A site that mixes charge with grease poses a particular chemical problem: a binder must cover the nonpolar patches while repaying each polar group for the water it loses. The site studied here, on an HTH LytTR-type domain-containing protein from Erysipelotrichales, was of this kind, with aromatic and aliphatic side chains lying among glutamates, lysines and arginines. Nothing was tested at the bench, and every structure and every effect on binding came from computation.

The target sequence was: MKIIIEEKASREEEDTIIVRCASLSESILKLLQKLKAGDELITCTQNGTIARIRPDDVYYFESVDNKTFLYTEKEVYEIRQKLYEIEDSYAGLDFFRSSKSIIVNLSKIRYLSPVLGSRLEATLLNDEKIMISRQYVAALKVLLKI

The starting design, a 64-residue minibinder, was: MDLAALTLEQVEREYEAYIARMRASIEAAGPAADDEFDDRFEEENGLTLHDMRKALREKRRAQQ

The two are predicted to dock like this:
Amino acid sequence: MKIIIEEKASREEEDTIIVRCASLSESILKLLQKLKAGDELITCTQNGTIARIRPDDVYYFESVDNKTFLYTEKEVYEIRQKLYEIEDSYAGLDFFRSSKSIIVNLSKIRYLSPVLGSRLEATLLNDEKIMISRQYVAALKVLLKI
Amino acid sequence: MDLAALTLEQVEREYEAYIARMRASIEAAGPAADDEFDDRFEEENGLTLHDMRKALREKRRAQQ
Repeated sequence: MKIIIEEKASREEEDTIIVRCASLSESILKLLQKLKAGDELITCTQNGTIARIRPDDVYYFESVDNKTFLYTEKEVYEIRQKLYEIEDSYAGLDFFRSSKSIIVNLSKIRYLSPVLGSRLEATLLNDEKIMISRQYVAALKVLLKI
Repeated sequence: MDLAALTLEQVEREYEAYIARMRASIEAAGPAADDEFDDRFEEENGLTLHDMRKALREKRRAQQ
């Protein structure tokens, strides 16, 4: 894949991304999904106030008592979507279902540590821990080629 | 336990202790551990990871 960067001569022109391809391959479609999804803000609430959060700022989602929470590095928000809706809406991003109750952002994992019982423990960039449930470990290993 | 009454350092210590107890319980259960184990562990311990993760963020914000 060749990457070409051109600086515009005029500030009046909007910044543009041009994809030139013989066909829309699966890899190109995934790239376009990442560009679009990363550009859309996630609407959630905190203490009754509406917040708009970039997908790249999400550390993980957690379902607790039929409510879904969105965790960033420093904040917790509530979101109306269920985990399966989040998986569907943000396919193509690095959101991975790590248990029945958690979707983790793989880009926020500092490292993974083995735990007996066929589970992994993820240590996030803010030093929080997320346990990867047995059911999801195999899928994660395939995705990460480990 | 009342997380609101604790300092940030105390909440951090409680969080790490909880994670350590959870890890040890999973390792002791071994191959029998399943997805519902975490739910049962939280019910038996009274606090949830959600409660502690929220408290950590609130305490850190208050120190700013």

In the starting model, the binder's first helix lay against the target from Val115 to Met131, and its connecting loop reached the target's Arg134. Its second helix ran from the target's Lys100 across a sheet bearing Tyr60, Phe69 and Tyr71. Each mutant was made from the current lead, initially this design, and compared with it.

The R57A mutant looked, in the prediction, like a large step backward. Arg57, on the binder's second helix, had rested against the target's Tyr71, Lys74 and Glu75, hydrogen-bonded to the backbone of Thr72 and Glu75, and formed a salt bridge with Glu128. A methyl group could offer neither that reach nor that polarity, and the mutant could not be placed reliably on the target.

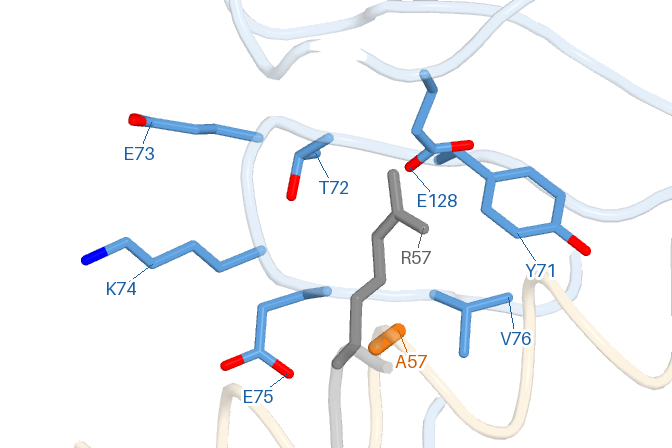
The R57A substitution near the target's Tyr71, Lys74, Glu75 and Glu128, with the old side chain gray, the new one orange and target residues blue. Each close-up shows one of several predicted models, with close polar atoms joined by dashes; the discussion ignores those that don't recur across predictions.

The R57Y variant showed far poorer predicted binding. Tyrosine offered bulk and a hydroxyl, but no positive charge for the target's Glu128, and its rigid ring probably could not follow arginine's path to the backbone. Its docking was too uncertain for contacts to be assigned.

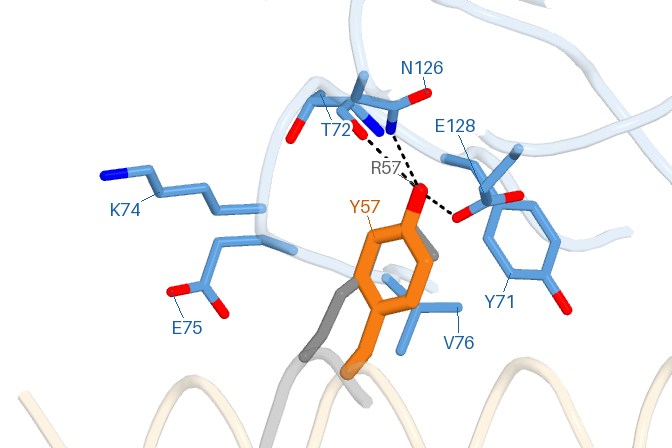
The R57Y substitution beside the target's Tyr71, Lys74, Glu75 and Glu128.

I19W left the design a stronger binder in the model. On the first helix, Ile19 had touched only the target's Lys129, whereas Trp19 spread over Glu121, Lys129, Ile130 and Met131 and hydrogen-bonded to Glu121. The indole, a broad nonpolar face with an NH donor, plausibly suited this mixed patch. The backbone of the binder's Asp34 also gained a hydrogen bond to the target's Arg119. This mutant became the current lead.

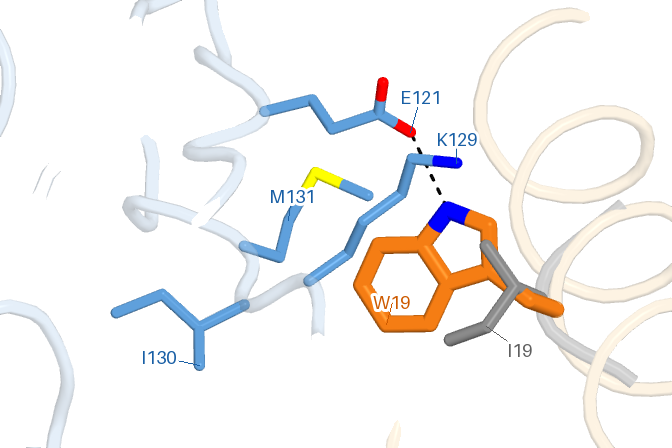
The I19W substitution with the target's Glu121, Lys129, Ile130 and Met131.

Carrying Q63A, the binder was essentially unchanged in predicted binding. Neither glutamine nor alanine at this position, near the end of the second helix, made lasting contact with the target. The substitution was set aside.

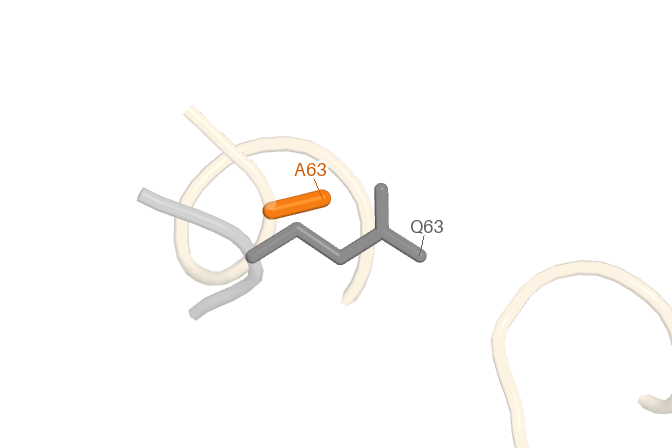
The Q63A substitution, with no target residue near enough to be drawn.

The R57E variant was expected to bind far more weakly than the current lead. It put a carboxylate where the binder's arginine had paired with the target's Glu128 and donated hydrogen bonds to backbone. Repulsion from Glu128 and Glu75 may have compounded the loss, although no dependable arrangement of the complex emerged to show it.

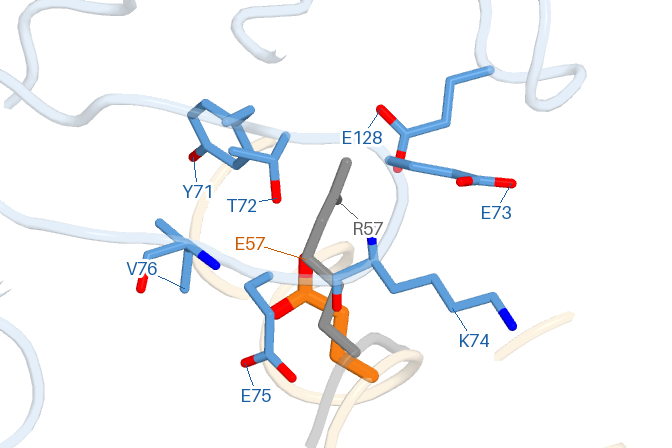
The R57E substitution among the target's Tyr71, Glu73, Glu75 and Glu128.

For P31G, the computed binding was about the same. Pro31, in the binder's loop, had hydrogen-bonded through its backbone to the target's Arg134, and glycine did likewise. A main-chain interaction evidently did not require the proline ring. The current lead was retained.

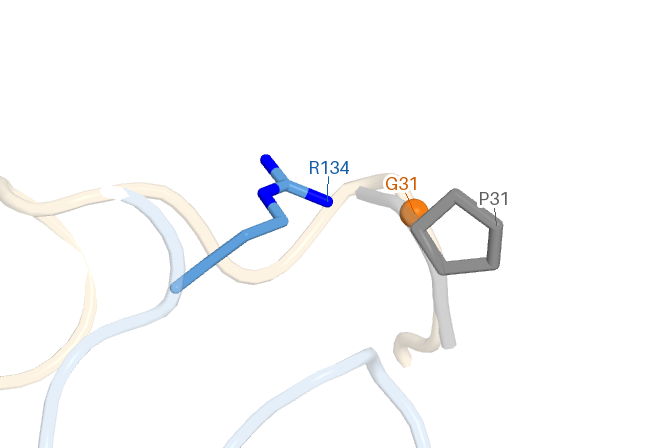
The P31G substitution beside the target's Arg134.

The mutant combining W19F, P31G and R53H looked like a major setback in the model. Phe19 touched the target's Lys129 and Met131 but lost Ile130 and Glu121, while Gly31 only grazed Gly117 and Arg134. On the second helix, Arg53 had lain against the target's Tyr60 and Tyr71, hydrogen-bonded to Tyr60 and the Lys129 backbone, and paired with Glu62. The shorter, mostly neutral histidine kept only Tyr60 among these partners and added contact with Glu128. The binder's Arg23 and Glu27 also came away from the target's Val115. Since P31G alone had been neutral, suspicion fell on the other substitutions, but their shares could not be separated.

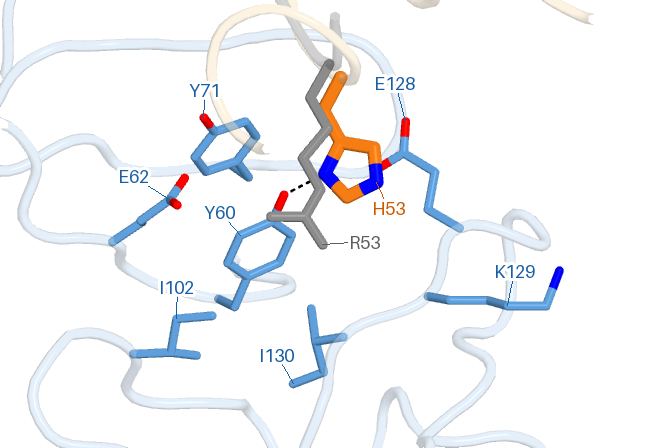
The R53H substitution of the triple mutant, with the target's Tyr60, Glu62, Tyr71, Glu128 and Lys129.

The R53G variant showed much poorer computed binding, and its position on the target was left uncertain. This mutant isolated the binder's Arg53, removing both its contact with the tyrosine rings and its charge pairing with the target's Glu62. Glycine may also have loosened the helix.

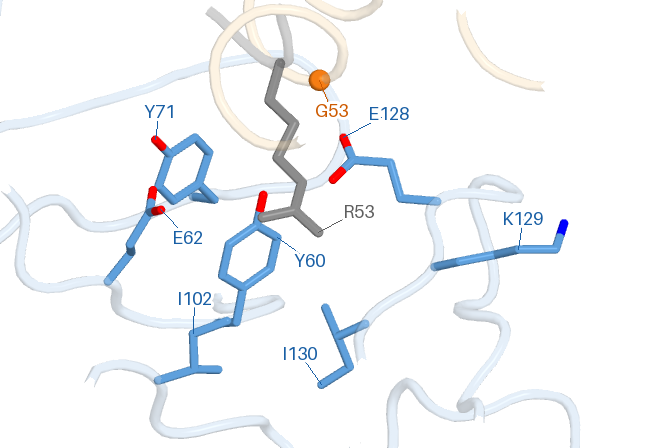
The R53G substitution near the target's Tyr60, Glu62, Tyr71 and Lys129.

Y18F made the design a stronger binder by prediction. Neither Tyr18 nor Phe18, on the first helix, engaged the target steadily, although the binder's Glu27 gained a hydrogen bond to the backbone of the target's Leu116. Removing the hydroxyl may have altered how the helix settled, but the contacts did not establish a cause. The substitution was carried forward.

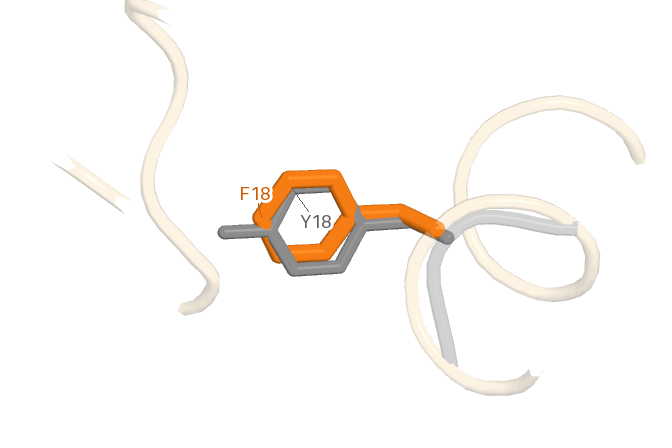
The Y18F substitution, with no target residue close enough to appear.

With R57L, the binder was severely impaired in modelled binding relative to the current lead. Leucine still lay against the target's Tyr71, Lys74 and Glu75, and touched Val76 too, but the backbone hydrogen bonds and the salt bridge to Glu128 were gone. Nonpolar contact alone apparently could not replace the guanidinium group.

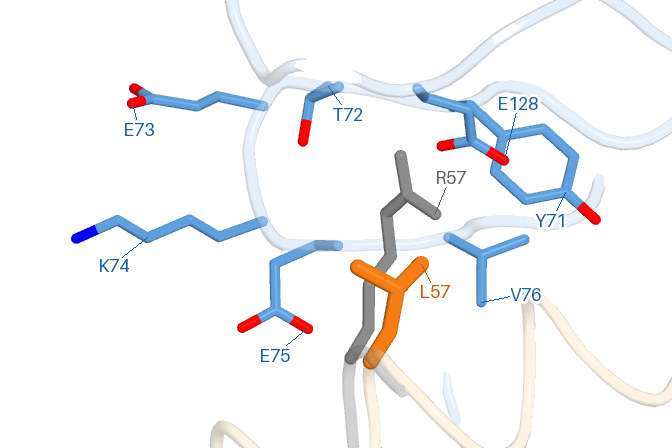
The R57L substitution with the target's Tyr71, Lys74, Glu75, Val76 and Glu128.

The S25E variant was predicted to bind more strongly than the current lead. Position 25, on the first helix, had no persistent target contact as either residue. Elsewhere, the binder's Ile26, Asp35 and Asp38 gained contact with the target's Met131, Gln135 and Ser133, respectively, while its Ala33 and Asp34 lost backbone hydrogen bonds to Arg119. Glutamate favors helices more than serine does, so an indirect effect was plausible, though unproven. This mutant became the current lead.

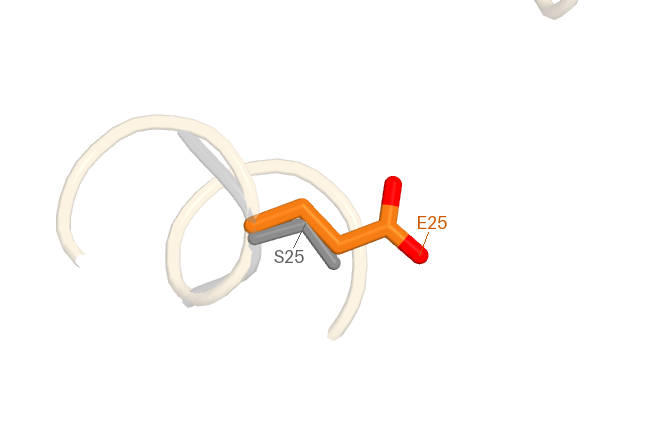
The S25E substitution, with no target residue within drawing range.

For W19M, E25S and D34G together, the calculation returned roughly unaltered binding. Met19 retained only the target's Lys129 from tryptophan's patch, Ser25 stayed clear of the target, and Gly34, like the aspartate before it, merely brushed Arg119 and Arg134. The binder's Arg53 lost its salt bridge to Glu62, but its Gly30 and Asp38 gained contact with the target's Arg119, and its Pro31 with Gly117. Gains around the loop may have offset the losses. The combination was not kept.

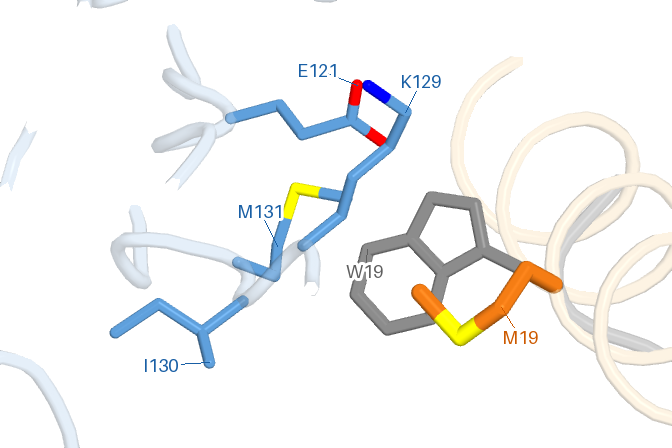
The W19M substitution of the triple mutant, with the target's Glu121, Lys129, Ile130 and Met131.

The R57W mutant appeared to be a long step backward in predicted binding. Trp57 lay against the target's Lys74, Asn126 and Glu128, giving up Tyr71, Glu75 and arginine's polar bonds. The binder's Arg53 picked up a salt bridge to Glu128, without rescuing the design. Size, it seemed, could not stand in for charge and well-placed donors.

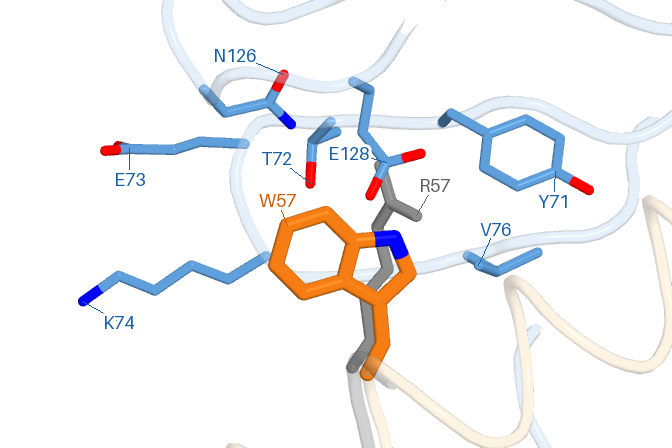
The R57W substitution beside the target's Tyr71, Lys74, Asn126 and Glu128.

The variant bearing W19V, F41L and Q63A showed better predicted binding. Val19 touched only the target's Lys129, and positions 41 and 63, on the second helix, had no steady target contact before or after. The binder's Tyr15 gained contact with the target's Glu128 and a hydrogen bond to the Lys129 backbone. Its Arg23 met Met131 while losing a bond to the Pro114 backbone, and its Glu42 lost hydrogen bonds to the target's Ser101. The helices may have reseated, but no single substitution could be credited. All three passed into the current lead, so tryptophan's wider footprint was dispensable in this setting.

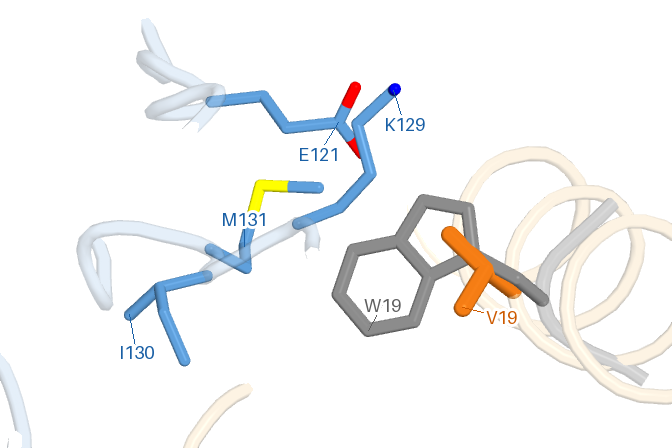
The W19V substitution of the triple mutant, with the target's Glu121, Lys129, Ile130 and Met131.

D35R left the design a weaker binder in the calculation. Asp35, in the loop, had formed a salt bridge with the target's Arg134 and both touched Gln135 and hydrogen-bonded to it through the backbone. Arginine kept only the touch, and its positive charge was presumably unwelcome beside Arg134. The binder's Gly30 and Asp34 lost backbone bonds to Arg119 and Arg134, respectively, and its Arg23 left Met131.

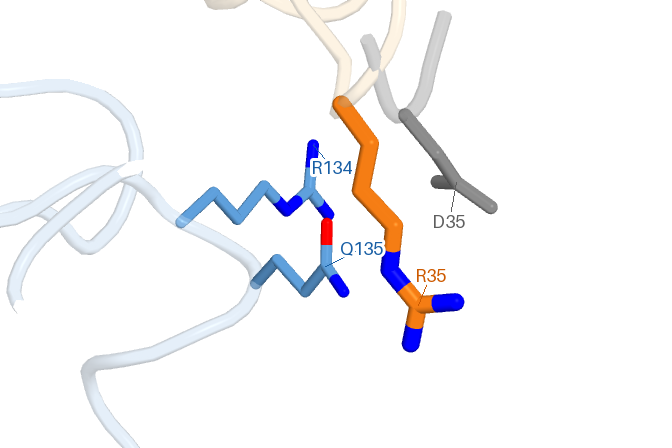
The D35R substitution with the target's Arg134 and Gln135.

Carrying D39E, the binder was impaired in predicted binding. Asp39, on the second helix, had nestled against the target's Lys100, hydrogen-bonding to its backbone and to Ser133. Glutamate exchanged these contacts for a salt bridge with Lys100, suggesting that the extra methylene overshot a close polar fit. The binder's Ala33 gained a backbone bond to Arg119, but its Arg23, Gly30 and Asp34 lost the same contacts as with D35R. The current lead stood.

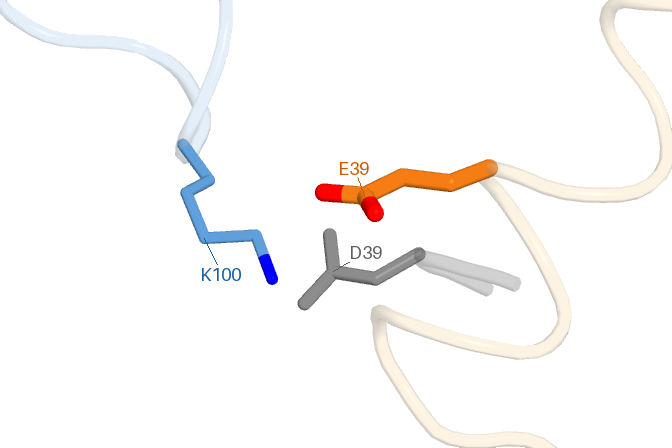
The D39E substitution near the target's Lys100, with the old binder laid onto the new pose.

The best design overall carried Y18F, I19V, S25E, F41L and Q63A. It was predicted to bind far better than the starting design, with a confidently modelled interface.

Its sequence was: MDLAALTLEQVEREYEAFVARMRAEIEAAGPAADDEFDDRLEEENGLTLHDMRKALREKRRAAQ

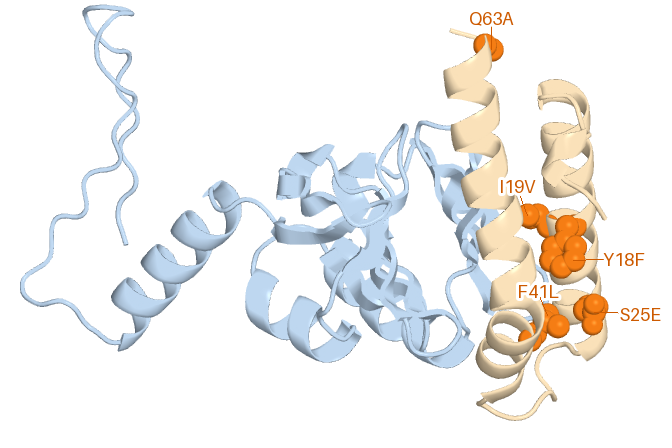
The whole final complex, with the target pale blue, the binder pale orange and side chains that differ from the start as orange spheres.

Above all, the predictions favored two arginines on the binder's second helix. Arg57 joined contact with the target's Tyr71 to backbone hydrogen bonds and a salt bridge with Glu128, and small, aliphatic, aromatic and acidic replacements all fared far worse. Arg53 lay against Tyr60 and Tyr71 within reach of Glu62. Toward the loop the preferred charge reversed, with an acid at binder position 35 facing the target's Arg134 and a short aspartate at 39 fitting between Lys100 and Ser133.

Binder position 19 was more permissive, accepting nonpolar side chains of different sizes against the target's Lys129, depending on the accompanying substitutions. Positions 31 and 63 tolerated smaller residues, and the gains from Phe18 and Glu25 arose without direct contact. The models thus favored preserving the polar anchors and tuning the helices around them, while avoiding the loss of either arginine, a positive charge at 35 or a longer acid at 39.